Side-chain substitutions in a minibinder against a SpoIIAA-like protein

The surface covered by the binder was a mostly helical patch on a SpoIIAA-like protein from Hymenobacter. Valine, phenylalanine and leucine side chains lay there alongside a positively charged arginine and lysine, with an asparagine farther along the helix and a glutamine on a nearby loop.

The target had the sequence: MPFLTSALYFENAVGKLYEQADKYAYVQYKPGKRALPDLQVFLTQLAQLLQRRAWYKMLTDQRQMAQFTQEERLWIRDTWLTGPQAVSHKVLAAVLLPEDVFARLSMKLVMNETQEGMLVYHIFGNEQEAATWLRRI

The starting design, a 65-residue minibinder, was: SSESESSSSSDSSDDSEIIDDLISLAEEILRKLEKSGGAGDPEVRRKLYTALFQIIILMLKILNN

Here is the predicted structure of the unmutated complex.
Amino acid sequence: MPFLTSALYFENAVGKLYEQADKYAYVQYKPGKRALPDLQVFLTQLAQLLQRRAWYKMLTDQRQMAQFTQEERLWIRDTWLTGPQAVSHKVLAAVLLPEDVFARLSMKLVMNETQEGMLVYHIFGNEQEAATWLRRI
Amino acid sequence: SSESESSSSSDSSDDSEIIDDLISLAEEILRKLEKSGGAGDPEVRRKLYTALFQIIILMLKILNN
Repeated sequence: MPFLTSALYFENAVGKLYEQADKYAYVQYKPGKRALPDLQVFLTQLAQLLQRRAWYKMLTDQRQMAQFTQEERLWIRDTWLTGPQAVSHKVLAAVLLPEDVFARLSMKLVMNETQEGMLVYHIFGNEQEAATWLRRI
Repeated sequence: SSESESSSSSDSSDDSEIIDDLISLAEEILRKLEKSGGAGDPEVRRKLYTALFQIIILMLKILNN
């Protein structure tokens, strides 16, 4: 339990990364347009967190996230997910999809482009269901 | 049963669930086009039509599996 159930690991204009006591990363996107370099740093820090802790679980909270651009999707596919792998086994990603329809489609495109990799995606309608699932596995 | 359903909903490689999700997304986009009618911002309408084509192409890729 809790005061320390969540510790801020990294923050920039893209969002916040938290270490959760239940041994998963909580990834919270901020609203608004992003600069590609800021997204690259943010996701690199996420991969480094997972690697440092030897964690295989994350909750990615995209509810306020702006749509991924094509340039961002290509970098995720070609560099983030094929370069620094956090662990030698699959990473389970609980996903809270964006409220914005264009952002939601852009995440569906990322998921399709990366479904053969080390990330396994599971979509949830709310944070409570996602956290419950992550604790159960 | 419920464990099977839970596993099924968590398996992102299940083509039937992916197609259903994409259809639901397309329906949401169509509702936005209907609300805006012809009087909507042309750039927003173009983005909505583009999104529909992206969904269709994605579904065709999945179904050509």

Two binder helices met this patch. On the first, Leu25 lay against the target's Val101, Arg104 and Leu105, while Glu28, Ile29 and Lys32 gathered around Val101. Glu28 also formed a salt bridge with Arg104, and the binder's Asp21 formed one with the target's Lys108, on which Leu22 rested. On the second helix, Lys47, Leu48 and Ala51 met the target's Phe102, Gln54 and Ile55 met Leu105, and Leu58 reached Asn112. Lys47 also made a hydrogen bond to the target's Gln67.

A script made each substitution in the working design, meaning the best one up to that point, and the result was compared with that design. All structures and binding effects were computed, and experiments would be needed to confirm them.

The first design put methionine in place of Ile55, on the binder's second helix, and computed binding went down sharply. Isoleucine had rested against the target's Leu105, whereas the methionine variant could not be placed on the target with confidence. Both residues are hydrophobic, so the loss may have reflected shape, with a long, flexible chain standing in poorly for a compact, branched one.

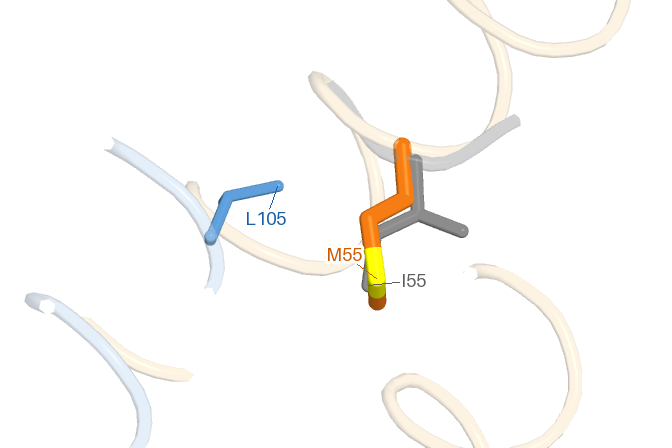
Methionine (orange) in place of the binder's Ile55 (gray), with the target's Leu105 in blue. Each close-up shows one of several predicted models, with close polar atoms joined by dashes; the text follows the consensus of the predictions, so the two can differ.

With glycine in place of Ala51, one turn earlier on the same helix, the design came out behind in the prediction. The alanine methyl group had touched the target's Phe102, but glycine only grazed Leu105, and the binder shifted. Removing the methyl probably cost a close nonpolar contact, and glycine may also have loosened the helix.

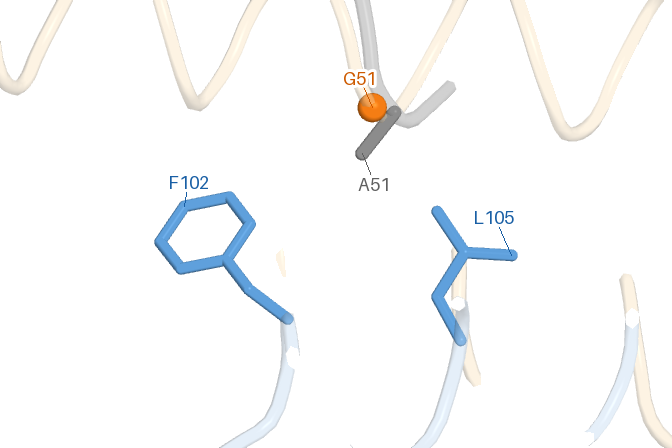
Glycine in place of the binder's Ala51, with the target's Phe102 and Leu105.

Methionine in place of Glu28, on the first helix, sent computed binding far down. Glutamate had both leaned on the target's Val101 and paired with Arg104, and without it no reliable binding arrangement emerged. Methionine can offer nonpolar contact but has no charge to answer an arginine, which suggested that the salt bridge mattered.

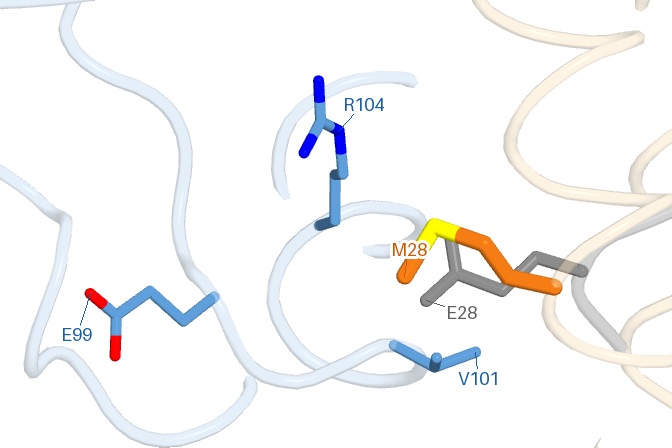
Methionine in place of the binder's Glu28, with the target's Glu99, Val101 and Arg104.

A design with phenylalanine in place of Ala51 came out far behind in the prediction. Alanine had sat against the target's Phe102, but with the large ring the binder's placement became uncertain. Read together with the glycine result, this suggested a space that suited a methyl group and could not accommodate an aromatic side chain.

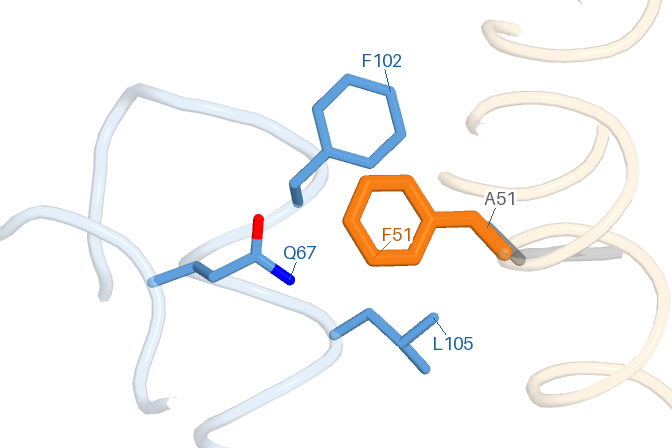
Phenylalanine in place of the binder's Ala51, laid onto the earlier design's pose, with the target's Gln67, Phe102 and Leu105.

Computed binding dropped steeply with glutamine in place of Leu25, on the first helix. Leucine had spanned the target's Val101, Arg104 and Leu105, and the variant gave no trustworthy model of the complex. Glutamine is of broadly similar size, so the likely difficulty was its polar amide, which is costly to bury against valine and leucine.

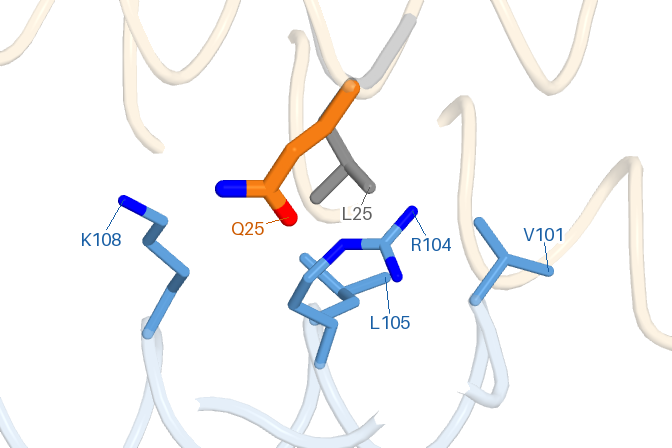
Glutamine in place of the binder's Leu25, laid onto the earlier design's pose, with the target's Val101, Arg104, Leu105 and Lys108.

Glutamate in place of Lys32, farther along the first helix, left the design behind in the prediction. Lysine had lain against the target's Val101, whereas glutamate made no consistent contact and the binder moved. The long hydrocarbon stem of lysine may have provided nonpolar cover that the shorter glutamate could not, although the reversal of charge could also have contributed.

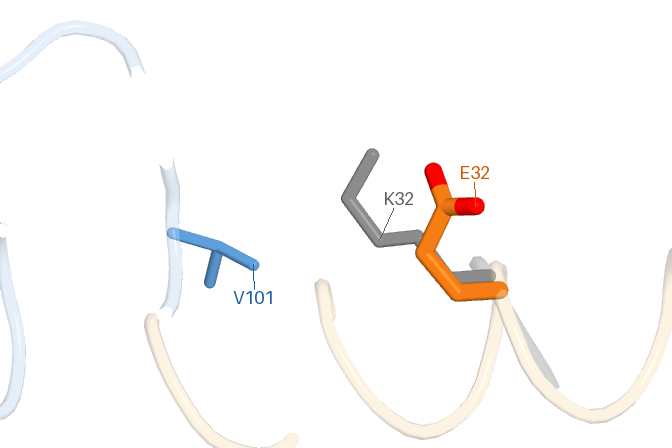
Glutamate in place of the binder's Lys32, with the target's Val101.

When phenylalanine stood in place of Leu22, also on the first helix, computed binding went down. Leucine had rested on the target's Lys108, but the variant's position on the target was poorly defined. A broad, rigid ring may have fitted less well beside that lysine, though no dependable structure was available to show it.

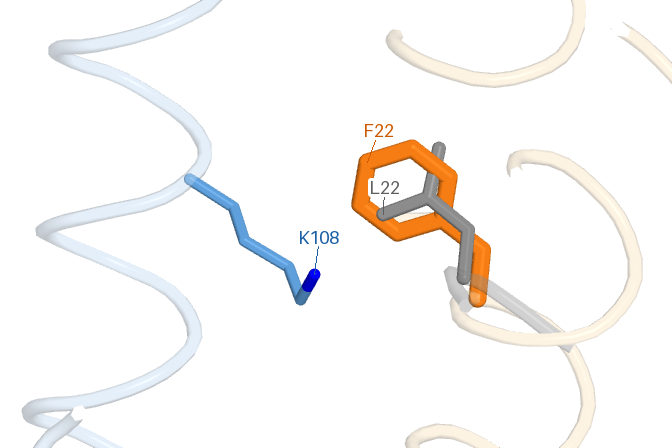
Phenylalanine in place of the binder's Leu22, with the target's Lys108.

With tyrosine in place of Val44, on the second helix, computed binding went up. Valine had made no lasting contact with the target, whereas tyrosine reached its Phe102 and the binder settled into a different position. The longer aromatic side chain plausibly helped by covering more of the phenylalanine ring. This variant replaced the starting sequence as the working design.

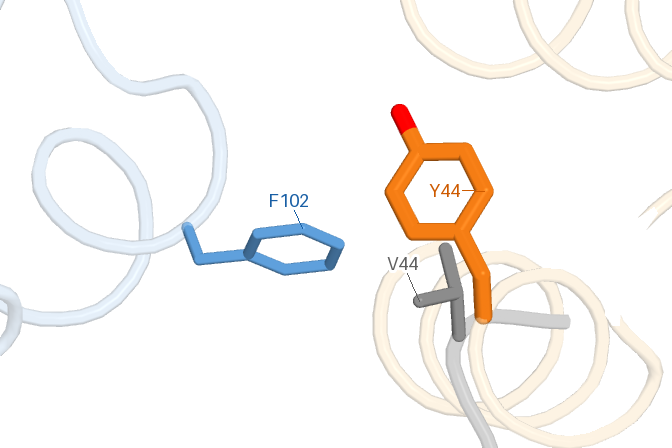
Tyrosine in place of the binder's Val44, with the target's Phe102.

Aspartate in place of Leu58, late in the second helix, put the design far behind in the prediction. In the working design, leucine had lain against the target's Lys108 and Asn112; with aspartate, no convincing complex was predicted. A nearby lysine was evidently not enough to make an acid welcome. Aspartate probably gave up useful nonpolar packing, and it is also less suited to a helix than leucine.

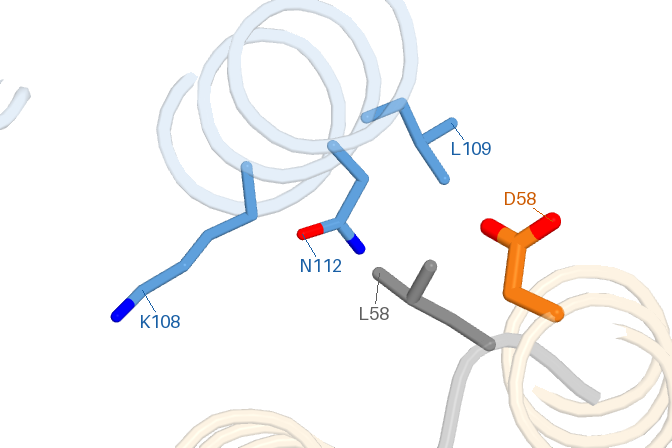
Aspartate in place of the binder's Leu58, with the target's Lys108, Leu109 and Asn112.

A design with isoleucine in place of Leu25 came out ahead in the prediction. Like leucine, it touched the target's Val101, Arg104 and Leu105. Elsewhere, the binder's Glu28 regained contact with Val101, while its Gln54 left Leu105 and its Leu58 left Lys108. These exchanges did not clearly explain the gain, but isoleucine, unlike glutamine, kept the position hydrophobic, and its branching may have fitted better. Ile25 was carried forward with Tyr44.

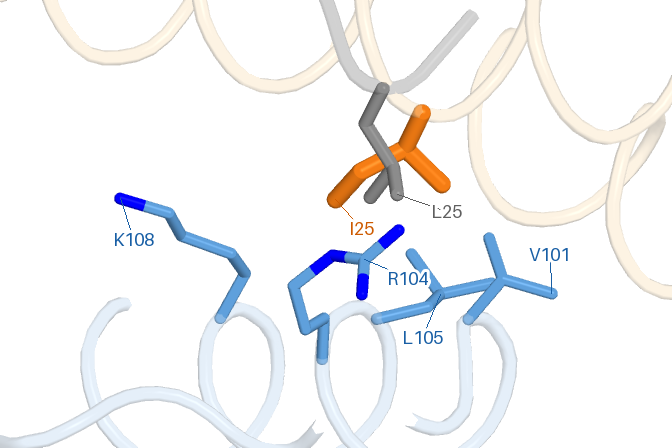
Isoleucine in place of the binder's Leu25, with the target's Val101, Arg104, Leu105 and Lys108.

On the second helix, isoleucine in place of Leu48 raised computed binding. Either residue lay against the target's Phe102, and the contacts that changed were elsewhere. The binder's Ile29 now reached Phe102 and its Gln54 met Leu109, while its Lys47 lost the hydrogen bond to Gln67. The altered shape may have let both helices sit more snugly on the hydrophobic surface, outweighing the lost bond. Ile48 joined Ile25 and Tyr44 in the working design.

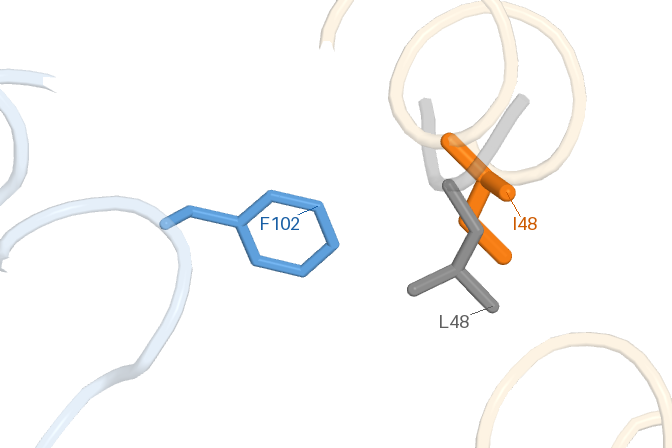
Isoleucine in place of the binder's Leu48, with the target's Phe102.

Glycine in place of Ser10, at the start of the first helix, left computed binding about the same. Neither residue made a consistent contact with the target, which may explain why glycine was tolerated here when it had been costly at position 51. The substitution was not kept.

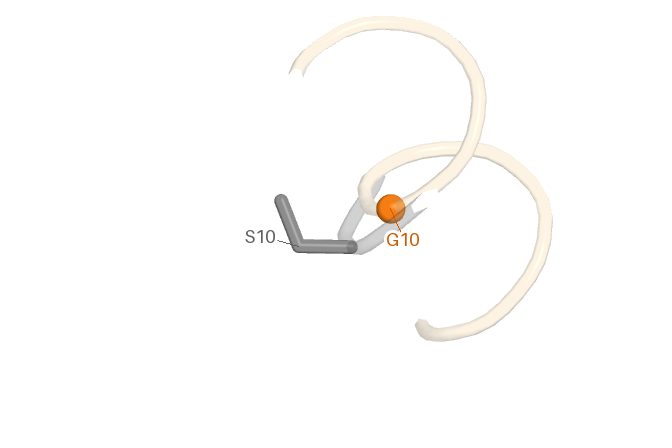
Glycine in place of the binder's Ser10, with no target residue close enough to be drawn.

With glycine in place of Ser8, in the loop preceding that helix, the design came out roughly level in the prediction. The position did not engage the target before or after, so any added flexibility seemed to matter little. The working design retained serine.

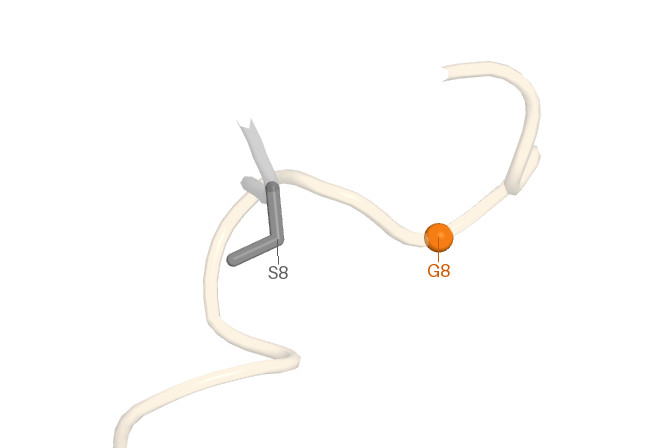
Glycine in place of the binder's Ser8, with the old binder laid onto the new pose and no target residue near enough to show.

Computed binding scarcely moved with serine in place of Asp11, early in the first helix. The substitution removed a negative charge, but that charge had no steady partner on the target, and serine found none either. Asp11 stayed.

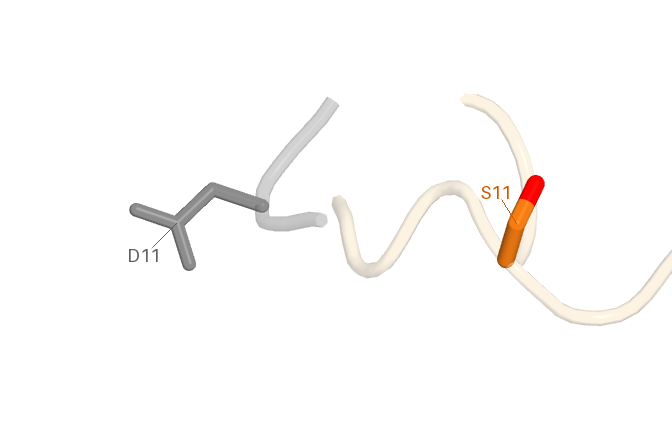
Serine in place of the binder's Asp11, with the old binder laid onto the new pose and no target residue within drawing range.

Asparagine in place of Ser9, another loop residue, made no appreciable difference to the prediction. One small polar side chain had replaced another, and neither held any contact with the target. The working design was left as it stood.

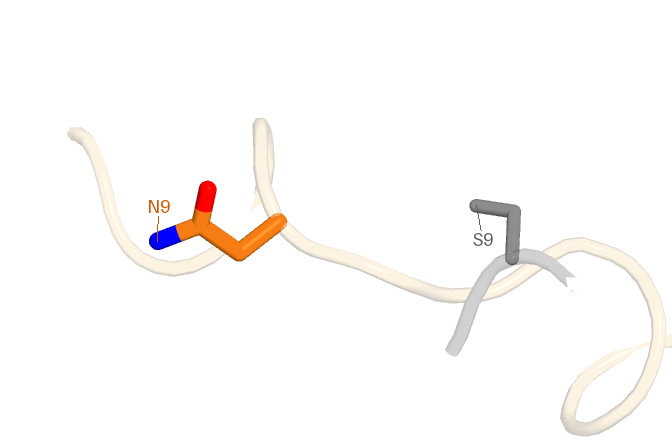
Asparagine in place of the binder's Ser9, with the old binder laid onto the new pose and no target residue close enough to appear.

A design with glutamine in place of Ile18, on the first helix, came out about even in the prediction. Neither side chain touched the target consistently, although the binder's Ile25 traded its contact with Leu105 for one with Lys108. Glutamine was probably tolerated here, unlike at position 25, because it lay outside the packed interface. It was not adopted.

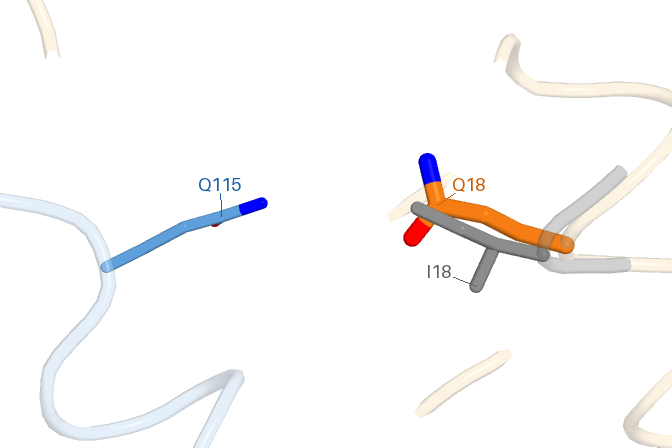
Glutamine in place of the binder's Ile18, with the target's Gln115.

With glutamine in place of Lys47, on the second helix, computed binding was essentially unchanged. Glutamine kept the contact that lysine had made with the target's Phe102 and restored a hydrogen bond to Gln67. That bond brought no evident benefit, perhaps because it merely replaced bonds to water, and Lys47 was retained.

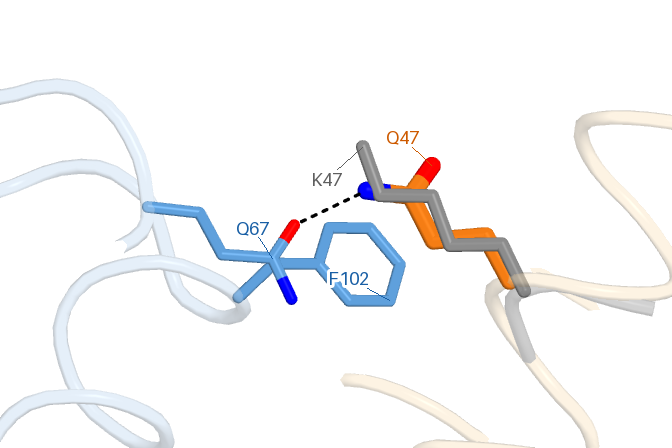
Glutamine in place of the binder's Lys47, with the target's Gln67 and Phe102.

The best design overall therefore carried isoleucine in place of Leu25, tyrosine in place of Val44 and isoleucine in place of Leu48. It came out far ahead of the starting design in the prediction, and its interface was modelled with confidence.

Its sequence was: SSESESSSSSDSSDDSEIIDDLISIAEEILRKLEKSGGAGDPEYRRKIYTALFQIIILMLKILNN

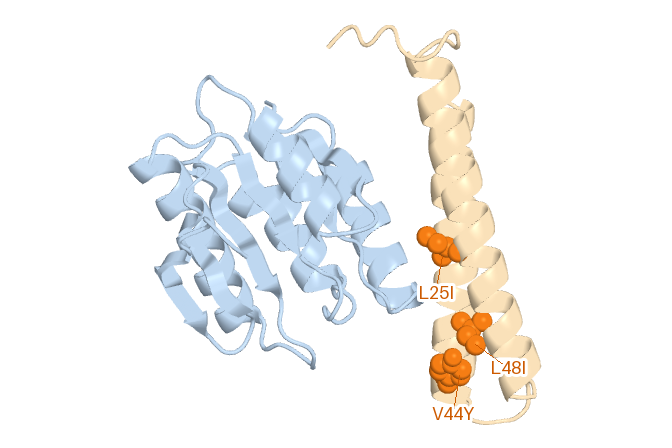
The whole final complex, with the target in pale blue, the binder in pale orange and the substituted side chains Ile25, Tyr44 and Ile48 as orange spheres.

Taken together, the predictions favored a binder that closely covered the target's Val101, Phe102 and Leu105. On the binder's first helix, this meant a branched hydrophobic residue at position 25, where isoleucine did best of those tried, with Ile29 and the long side chain of Lys32 lying across Val101 and Phe102. On the second, it meant surrounding Phe102 with an aromatic tyrosine at 44, isoleucine at 48 and a small alanine at 51, while either lysine or glutamine served at 47. Isoleucine at 55 covered the target's Leu105, and leucine at 58 extended the interface to Leu109 and Asn112. Beside this core, the predictions favored glutamate at 28, paired with the target's Arg104. The binder's Asp21 paired with Lys108 in the same way, but, like Ile29 and Gln54, it was never varied.

The predictions weighed against polar or charged replacements at binder positions 25 and 58, aromatic bulk at 22 and 51, glycine at 51, methionine at 28 and 55, and glutamate at 32. They were indifferent to the substitutions tried at positions 8 to 11 and 18, and to the added hydrogen bond with the target's Gln67. What they favored was extending nonpolar contact around the target's Phe102 and refining the shape of hydrophobic side chains already at the interface, with the flanking salt bridges left in place.